# Mutations in a helical minibinder against an ABM domain-containing protein

The binder covers a surface of helix and strand near the C-terminal end of its target, an ABM domain-containing protein from Gammaproteobacteria. Nonpolar side chains occupy the middle of this surface, with polar and charged ones around them. All structures and binding outcomes here come from prediction, and none has been measured.

Target sequence: MAILELVTFKLAAGISNTEFLAENEKLNNWVKSQPGFEYRALAQAEDGSWTDTVFWQNMENASAAQQSFGEEPSLQGMMKVIDMESVKVDHQQIHTMQAPA

Starting design: SELEDMIEIYERALRAVRKVREEIEELGEDDEEELERLIERLNFLQNFAANMYRRILREIEKQQ

Modelled complex:
């Protein structure tokens, strides 16, 4: 069953959007090579918080990527720029998904 | 240093684990969906911290 992974978070104190987006490029490179990865969108709300939405082929793929995230050396910079106390994670079943005509 | 960064990340993760546990303890009985989300967050943070701890141990061995 296809999965929507929804992660929300704030940046650590003193971190700029520019610093974060530089680390985000490394995350983009990593996630696109993960088994079962389908799509990712990163967005920022008006209050400055971030929403990272990832589509996975199944929950097993999403879980494997989540487990390997903390072990990936290239993502250590990303780990420093996120306020870990603010992180919320949710996985939801995808019932329909439509691309533009 | 690399090791100092890993230790700081690990400590931040442990603080986040403690915060989520407190949120679970404060949650009302009628908030079943929020409890499920908090448990998922707790599992993520505990796994993340465990992975970081293993990386720290490997880095210590590498410097020997």
């Amino acid at each position: 069953m296809a999965i929507l992974e929804l992660v929300t978070f704030k940046l650590a104190a003193g971190i700029s959007n520019t610093e974060f987006l530089a680390e985000n490029e490394k995350l983009n490179n990593w996630v696109k090579s993960q088994p079962g990865f389908e799509y990712r969108a990163l967005a920022q709300a008006e209050d400055g918080s971030w929403t990272d939405t990832v589509f996975w082929q199944n929950m097993e793929n999403a879980s494997a990527a989540q487990q390997s995230f903390g072990e990936e050396p290239s993502l250590q910079g990303m780990m420093k720029v996120i306020d870990m106390e603010s992180v919320k994670v949710d996985h939801q079943q995808i019932h329909t998904m439509q691309a533009p005509a | 240093s690399e090791l100092e960064d890993m230790i700081e990340i690990y400590e931040r993760a442990l603080r986040a684990v403690r915060k989520v546990r407190e949120e679970i303890e404060e949650l009302g009985e009628d908030d079943e969906e929020e409890l499920e989300r908090l448990i998922e967050r707790l599992n993520f943070l505990q796994n993340f911290a465990a992975n970081m701890y293993r990386r720290i141990l490997r880095e210590i061995e590498k410097q020997q």

The 64-residue binder presents two helices. Helix 1 runs past the target's Gln76, Met79, Lys80, Met84 and Glu85, while helix 2 stretches from the strand at Lys88–His91 to the helical segment at Gln66–Glu71. Each step mutates the running best, initially the starting design, and is compared with it. Residues numbered 66 or higher always belong to the target.

## 1. L45F/F48M

In helix 2, Leu45 only grazes the target's Met84, while Phe48 rests against Phe69, Gly70, Met79 and Met84. With L45F/F48M the predicted effect is neutral, and the running best stands. Phe45 reaches Met84 and Val87, but Met48 keeps only Met84. A gain at one position may offset a loss at the other.

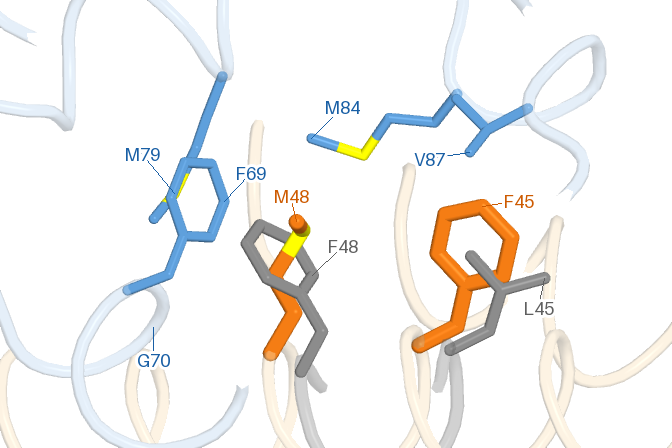
L45F/F48M beside target Phe69, Gly70, Met79, Met84 and Val87, with old side chains gray, new ones orange and target residues blue. These views use one predicted model apiece and draw its polar contacts as dashes; the discussion ignores those that don't recur across predictions.

## 2. I9P

I9P replaces a helix 1 isoleucine that lies against the target's Gln76, Met79 and Lys80. The calculation disfavors the mutation, and it is dropped. The variant cannot be placed reliably on the target. Proline lacks a backbone NH and probably distorts the helix while also removing nonpolar contact.

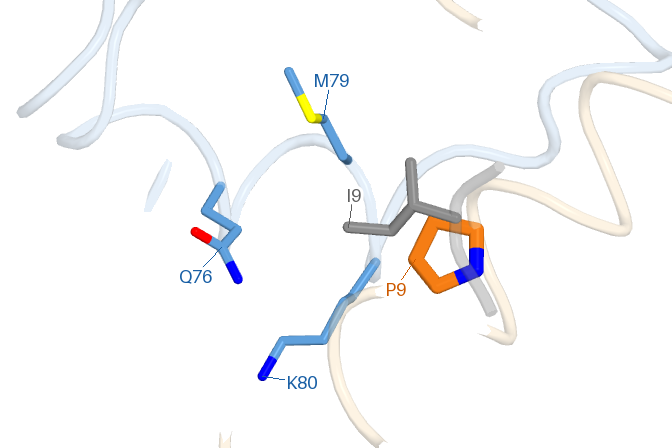
I9P with target Gln76, Met79 and Lys80.

## 3. R37I

Arg37 in helix 2 has only marginal contact with the target's Val89. R37I leaves predicted affinity essentially unchanged and is not retained. Isoleucine is just as loosely engaged, which suggests that neither side chain contributes much here.

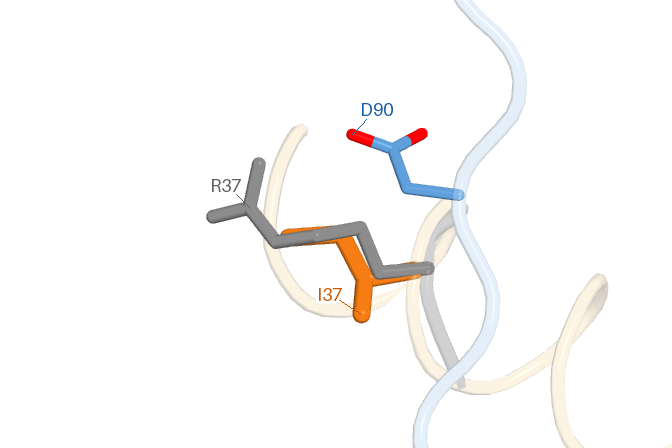
R37I near target Asp90.

## 4. N51Q

N51Q lengthens a helix 2 amide that hydrogen-bonds to the backbone of target Gln67 and contacts Gly70 and Glu71. The predicted effect is strongly positive, and the variant becomes the running best.

Gln51 hydrogen-bonds to the backbone at Gln66, Gln67, Gly70 and Glu71. The extra methylene probably brings the amide, which both donates and accepts hydrogen bonds, within reach of more main-chain groups. Elsewhere, binder Lys19 comes against Glu85 and Met52 leaves Met79.

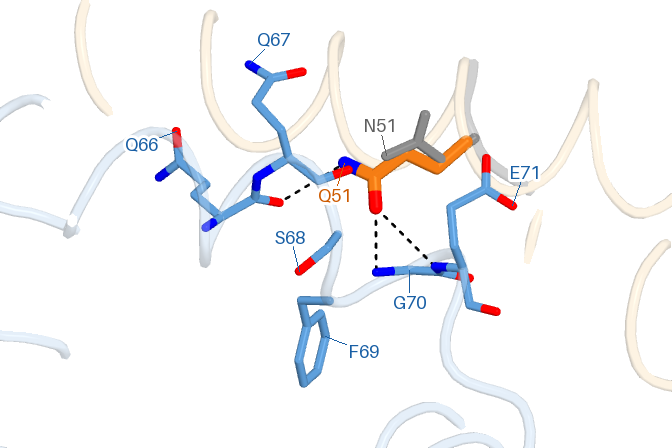
N51Q along the target segment from Gln66 to Glu71.

## 5. D5K/M6T

D5K/M6T alters helix 1, where Asp5 forms a salt bridge with the target's Lys80 and Met6 brushes Gln76. The pair is expected to reduce affinity sharply and is discarded.

Lys5 now sets a positive charge beside Lys80, while Thr6 remains peripheral. The binder's Ile9, Arg12 and Ala16 also lose contacts, although Arg15 gains a salt bridge with Glu85. Charge repulsion is the likeliest cause, but threonine's modest helix propensity could contribute.

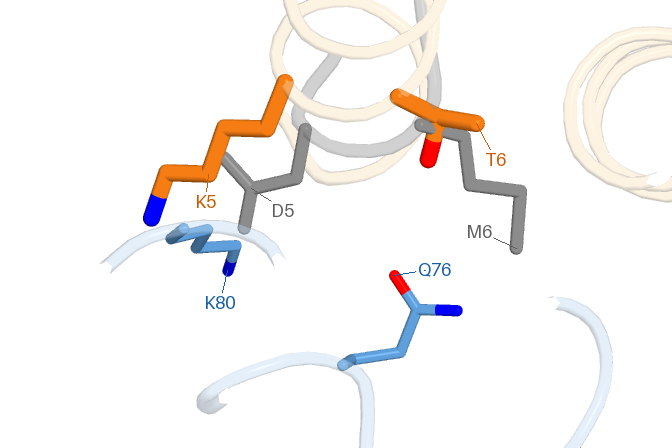
D5K/M6T with target Gln76 and Lys80.

## 6. I9Y

I9Y puts an aromatic ring where the binder's isoleucine meets Gln76, Met79 and Lys80. It is strongly disfavored by the calculation, so Ile9 stays. No dependable binding arrangement emerges, and tyrosine may simply be too bulky. Together with the proline result, this suggests a need for a medium-sized, helix-compatible nonpolar residue.

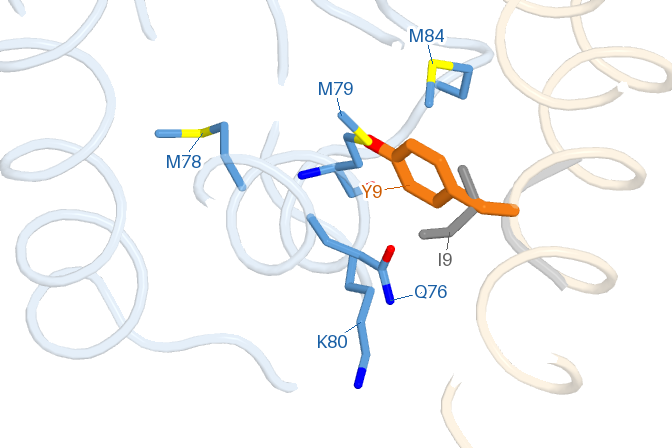
I9Y laid onto the earlier design's pose, with target Gln76, Met79, Lys80 and Met84.

## 7. K19Y/R54N

Lys19 in helix 1 forms a salt bridge with the target's Glu85, and Arg54 in helix 2 forms another with Glu71. For K19Y/R54N the predicted effect is negative, and neither mutation is kept. Each neutral replacement only skims its glutamate. Lost charge pairing plausibly explains the decline, though the share of each position is unknown.

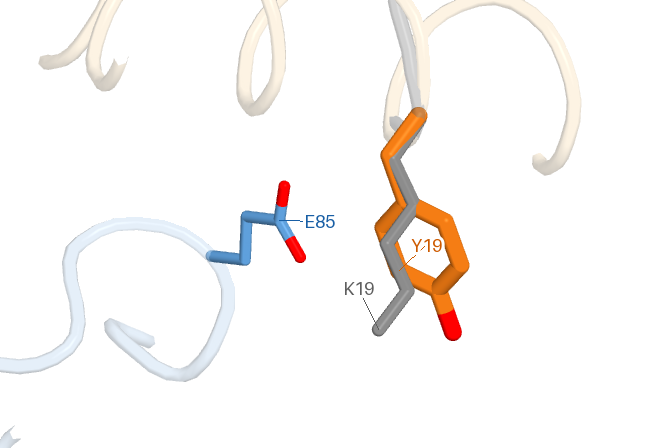
K19Y beside target Glu85.

## 8. R12M/E40F

R12M/E40F changes a polar residue on each helix. Arg12 hydrogen-bonds to the backbone of target Lys80. Glu40 lies along Val89, Asp90 and His91 and hydrogen-bonds to the backbone and side chain of His91, despite the like charge of Asp90. The calculation heavily disfavors the pair, leaving the running best in place.

Met12 contacts Lys80 and Met84, and Phe40 contacts Val89 and His91, but the hydrogen bonds are gone. Nonpolar contact apparently fails to replace them at one or both sites.

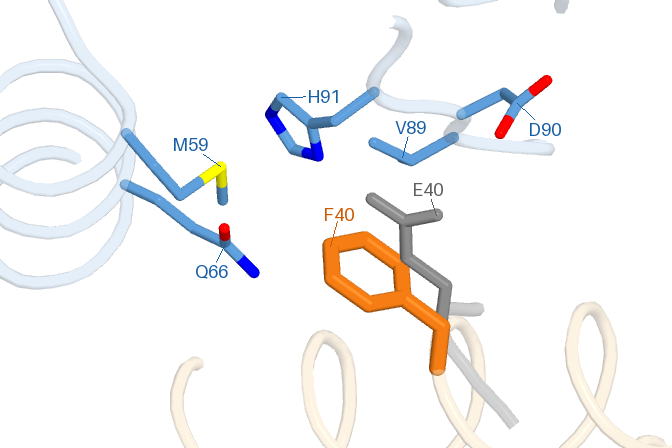
E40F with target Gln66, Val89, Asp90 and His91.

## 9. R12S/Q51L

R12S/Q51L replaces the binder's Arg12, bonded to the Lys80 backbone, and Gln51, bonded to the backbone at Gln66, Gln67, Gly70 and Glu71. A large reduction in affinity is expected, and the variant is set aside.

Ser12 makes only faint contact with Met84. Leu51 still touches Gln67 and Glu71, but its side chain cannot hydrogen-bond. The salt bridges of binder Lys19 and Arg54 also disappear. Losing the amide probably matters, given step 4, although the loss of Arg12 cannot be separated from it.

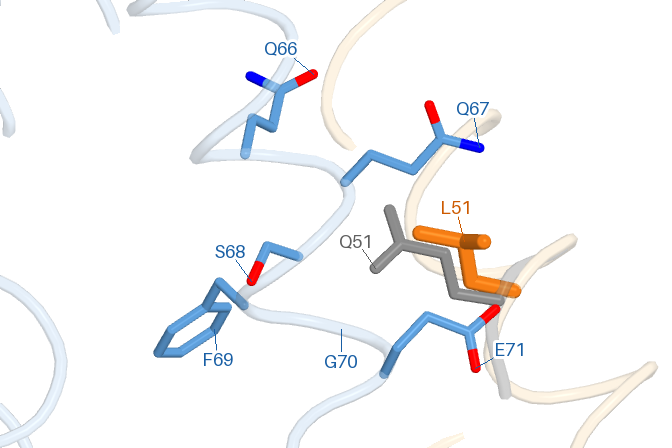
Q51L along target residues Gln66 to Glu71.

## 10. F44Y/L45E

In helix 2, Phe44 sits against the target's Gln66, Val87 and Val89, and Leu45 against Met84. The predicted effect of F44Y/L45E is strongly negative, and both are dropped. The variant's position on the target is uncertain. The added hydroxyl may be hard to bury, or the carboxylate may sit poorly near Met84 and the acidic Glu85.

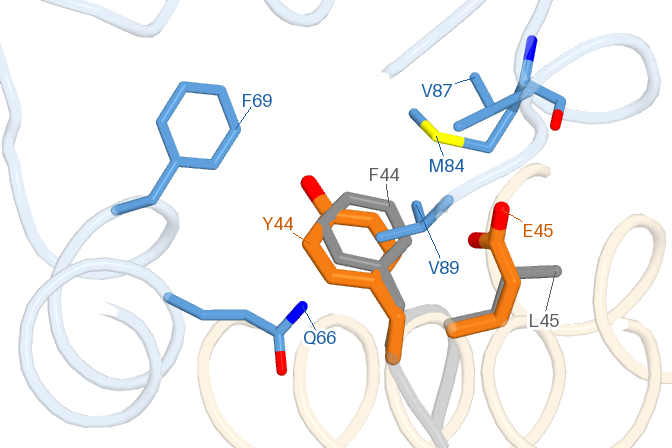
F44Y/L45E laid onto the earlier design's pose, with target Gln66, Phe69, Met84, Val87 and Val89.

## 11. R58P

Arg58, late in helix 2, forms a salt bridge with the target's Glu71. R58P is expected to reduce affinity and is not adopted. Pro58 has no persistent contact with the target. The cost may come from the missing ion pair, from a disturbed helix, or from both.

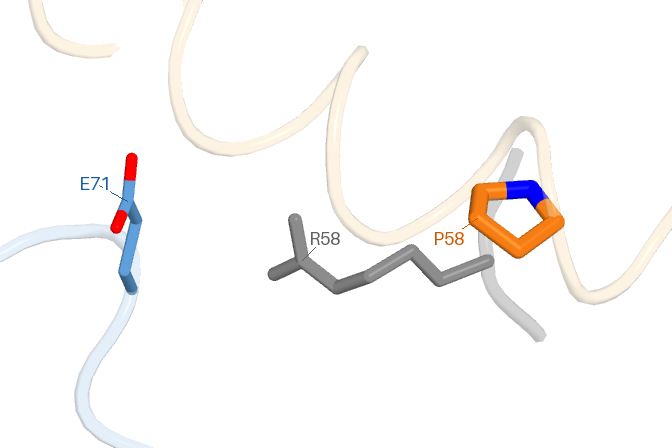
R58P near target Glu71.

## 12. R55H

R55H shortens a helix 2 side chain that lies against the target's Glu71 and hydrogen-bonds to Gln76 and the Gly70 backbone. The calculation disfavors it by a wide margin, so Arg55 remains. The variant yields no trustworthy complex. Histidine, shorter and mostly uncharged, probably cannot span the partners that arginine reaches.

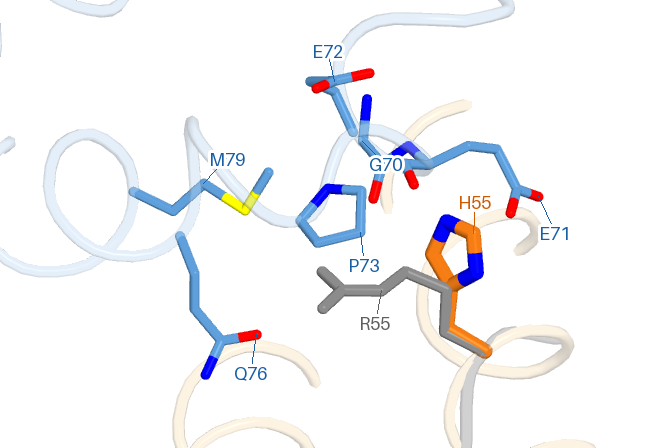
R55H laid onto the earlier design's pose, with target Gly70, Glu71, Gln76 and their neighbors.

## 13. E36R/L45K

E36R/L45K places positive charges in helix 2, where Glu36 has no lasting target contact and Leu45 rests on Met84. The pair is expected to enhance affinity greatly, and both mutations enter the running best.

Arg36 forms a salt bridge with Asp90. Lys45 lies against Val87 and hydrogen-bonds to the backbone of Met84, Glu85 and Val87. Its ammonium group probably suits the carbonyl oxygens there, which leucine and phenylalanine cannot bond to and glutamate would repel. The binder loses the Lys19 salt bridge and Arg41's hydrogen bond to the Glu85 backbone. Neither mutation is tested alone, so the gain belongs to the pair.

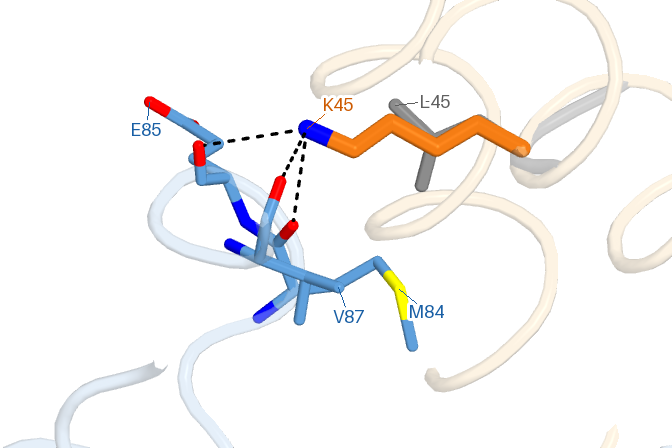
L45K with target Met84, Glu85 and Val87.

## 14. A16P

Ala16 in helix 1 fits against the target's Met84 and Glu85. A16P has a large negative predicted effect and is rejected. The calculation finds no settled placement for this variant. A proline in mid-helix likely bends the backbone where it approaches the target closely.

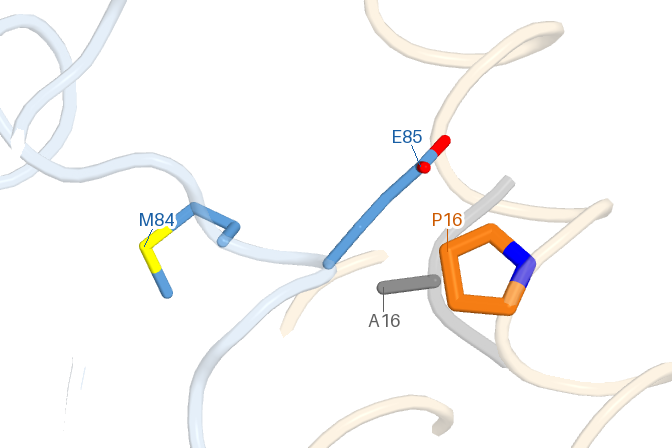
A16P beside target Met84 and Glu85.

## 15. A13V

A13V enlarges a helix 1 residue that lightly touches the target's Met84. It is strongly disfavored by the calculation, and Ala13 is retained.

Val13 makes fuller contact with Met84, while binder Arg12 loses a hydrogen bond to the Met79 backbone. These small changes do not readily explain so large an effect. The β-branched valine may crowd the site or destabilize the helix.

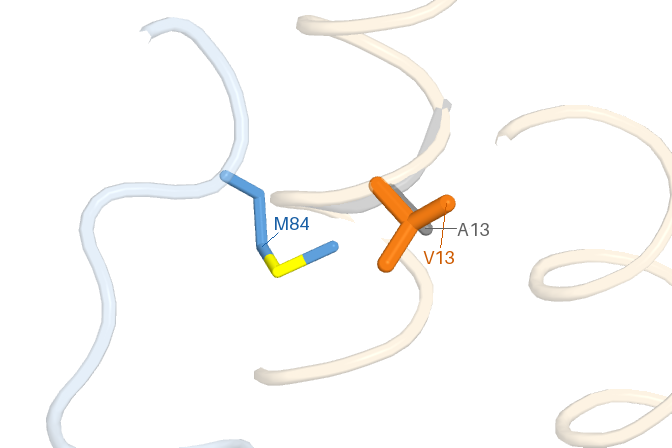
A13V next to target Met84.

## 16. R41T

Arg41 in helix 2 lies against the target's Lys88, bringing like charges together. The predicted effect of R41T is positive, and the variant takes over as the running best.

Thr41 hydrogen-bonds to the backbone of Val89. The short, neutral side chain probably helps by relieving repulsion and offering a hydroxyl to the strand. The gain comes even though binder Arg12 loses its Met79 hydrogen bond and some contact with Lys80, and Glu33 moves near the like-charged Asp90.

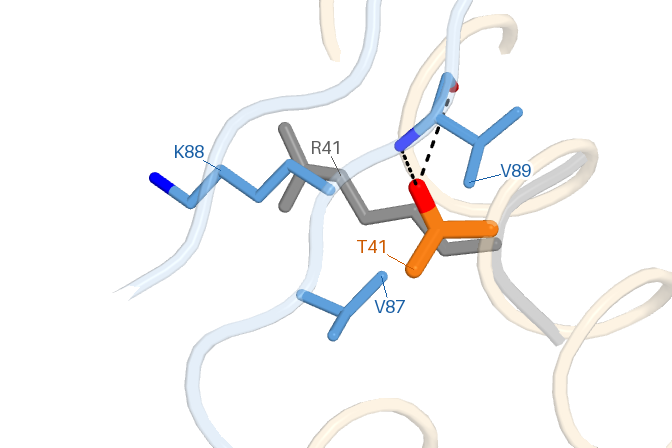
R41T with target Val87, Lys88 and Val89.

## 17. T41K

T41K replaces the binder threonine that hydrogen-bonds to the Val89 backbone. It is expected to reduce affinity substantially, so Thr41 stays. Lys41 lies against Lys88, as arginine did, and lacks the bond to Val89. Binder Arg37 also loses contact with Asp90. This supports the inference that a long, positive side chain suits the site poorly.

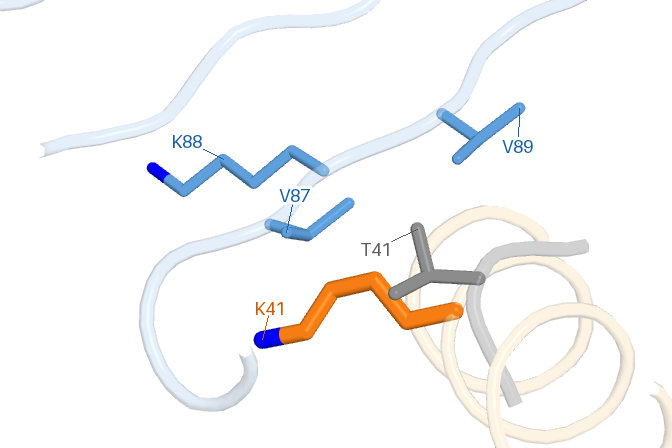
T41K with target Val87, Lys88 and Val89.

## 18. M6L

Met6 in helix 1 lies at the fringe of the interface, just reaching the target's Gln76. The calculation is indifferent to M6L, and the running best is unchanged. Leu6 is equally peripheral, with minor contact shifts at binder Gln51 and Met52. This tolerance points toward D5K as the main cost in step 5, although threonine is never tested alone.

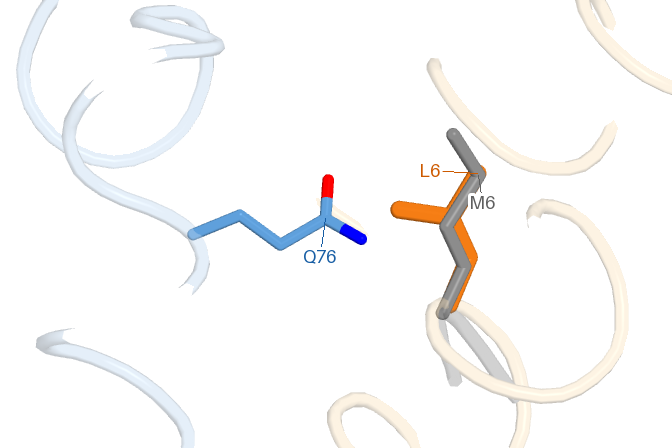
M6L near target Gln76.

## 19. G28D

Gly28, in the loop between the binder's helices, makes no sustained contact with the target. G28D has no appreciable predicted effect and is not carried forward. Asp28 also stays clear of the target, which probably explains the result.

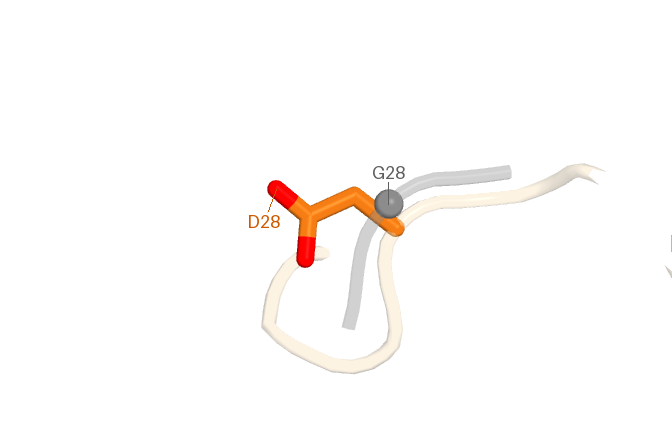
G28D, with no target residue close enough to be drawn.

## The best design

The best design is the one from step 16, carrying E36R/R41T/L45K/N51Q, all in helix 2. The calculation strongly favors it over the starting design and models its interface with confidence.

Final sequence: SELEDMIEIYERALRAVRKVREEIEELGEDDEEELRRLIETLNFKQNFAAQMYRRILREIEKQQ

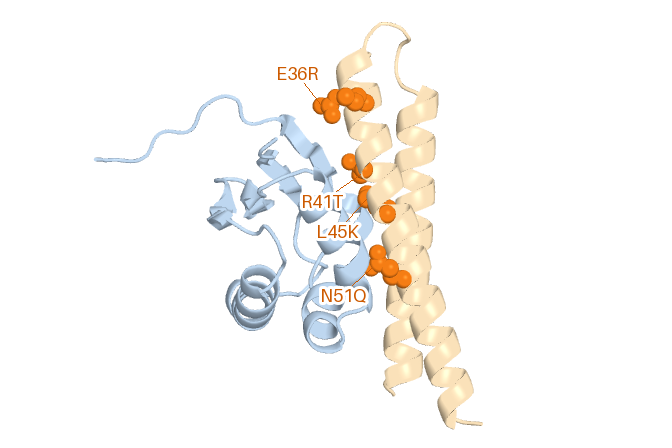
The final complex, with the target pale blue, the binder pale orange and side chains that differ from the start as orange spheres.

## What the target wants from a binder

The predictions favor a nonpolar center bordered by side chains that hydrogen-bond to the target's backbone. Binder Ile9, Phe44 and Phe48 cover Phe69, Met79, Met84, Val87 and Val89, with small alanines at positions 13 and 16 beside Met84. The clearest polar preferences are glutamine at 51 for the Gln66–Glu71 backbone, arginine at 55 for Gly70 and Gln76, and threonine at 41 for Val89. Lys45, bonded to the backbone from Met84 to Val87, is favored jointly with Arg36, which pairs with Asp90.

At the rim, the predictions favor complementary charge, with binder Asp5 opposite Lys80 and Arg54 and Arg58 opposite Glu71. They also support keeping the hydrogen bonds of Arg12 to Lys80 and of Glu40 to His91. Apart from Arg58, these residues are changed only in pairs, so their individual importance is less certain. Binder positions 6, 28 and 37 each tolerate a substitution without predicted gain.

The predictions disfavor proline within the helices, added bulk at positions 9 and 13, positive charge facing the target's Lys80 or Lys88, and nonpolar replacements for the side chains that bond to its backbone.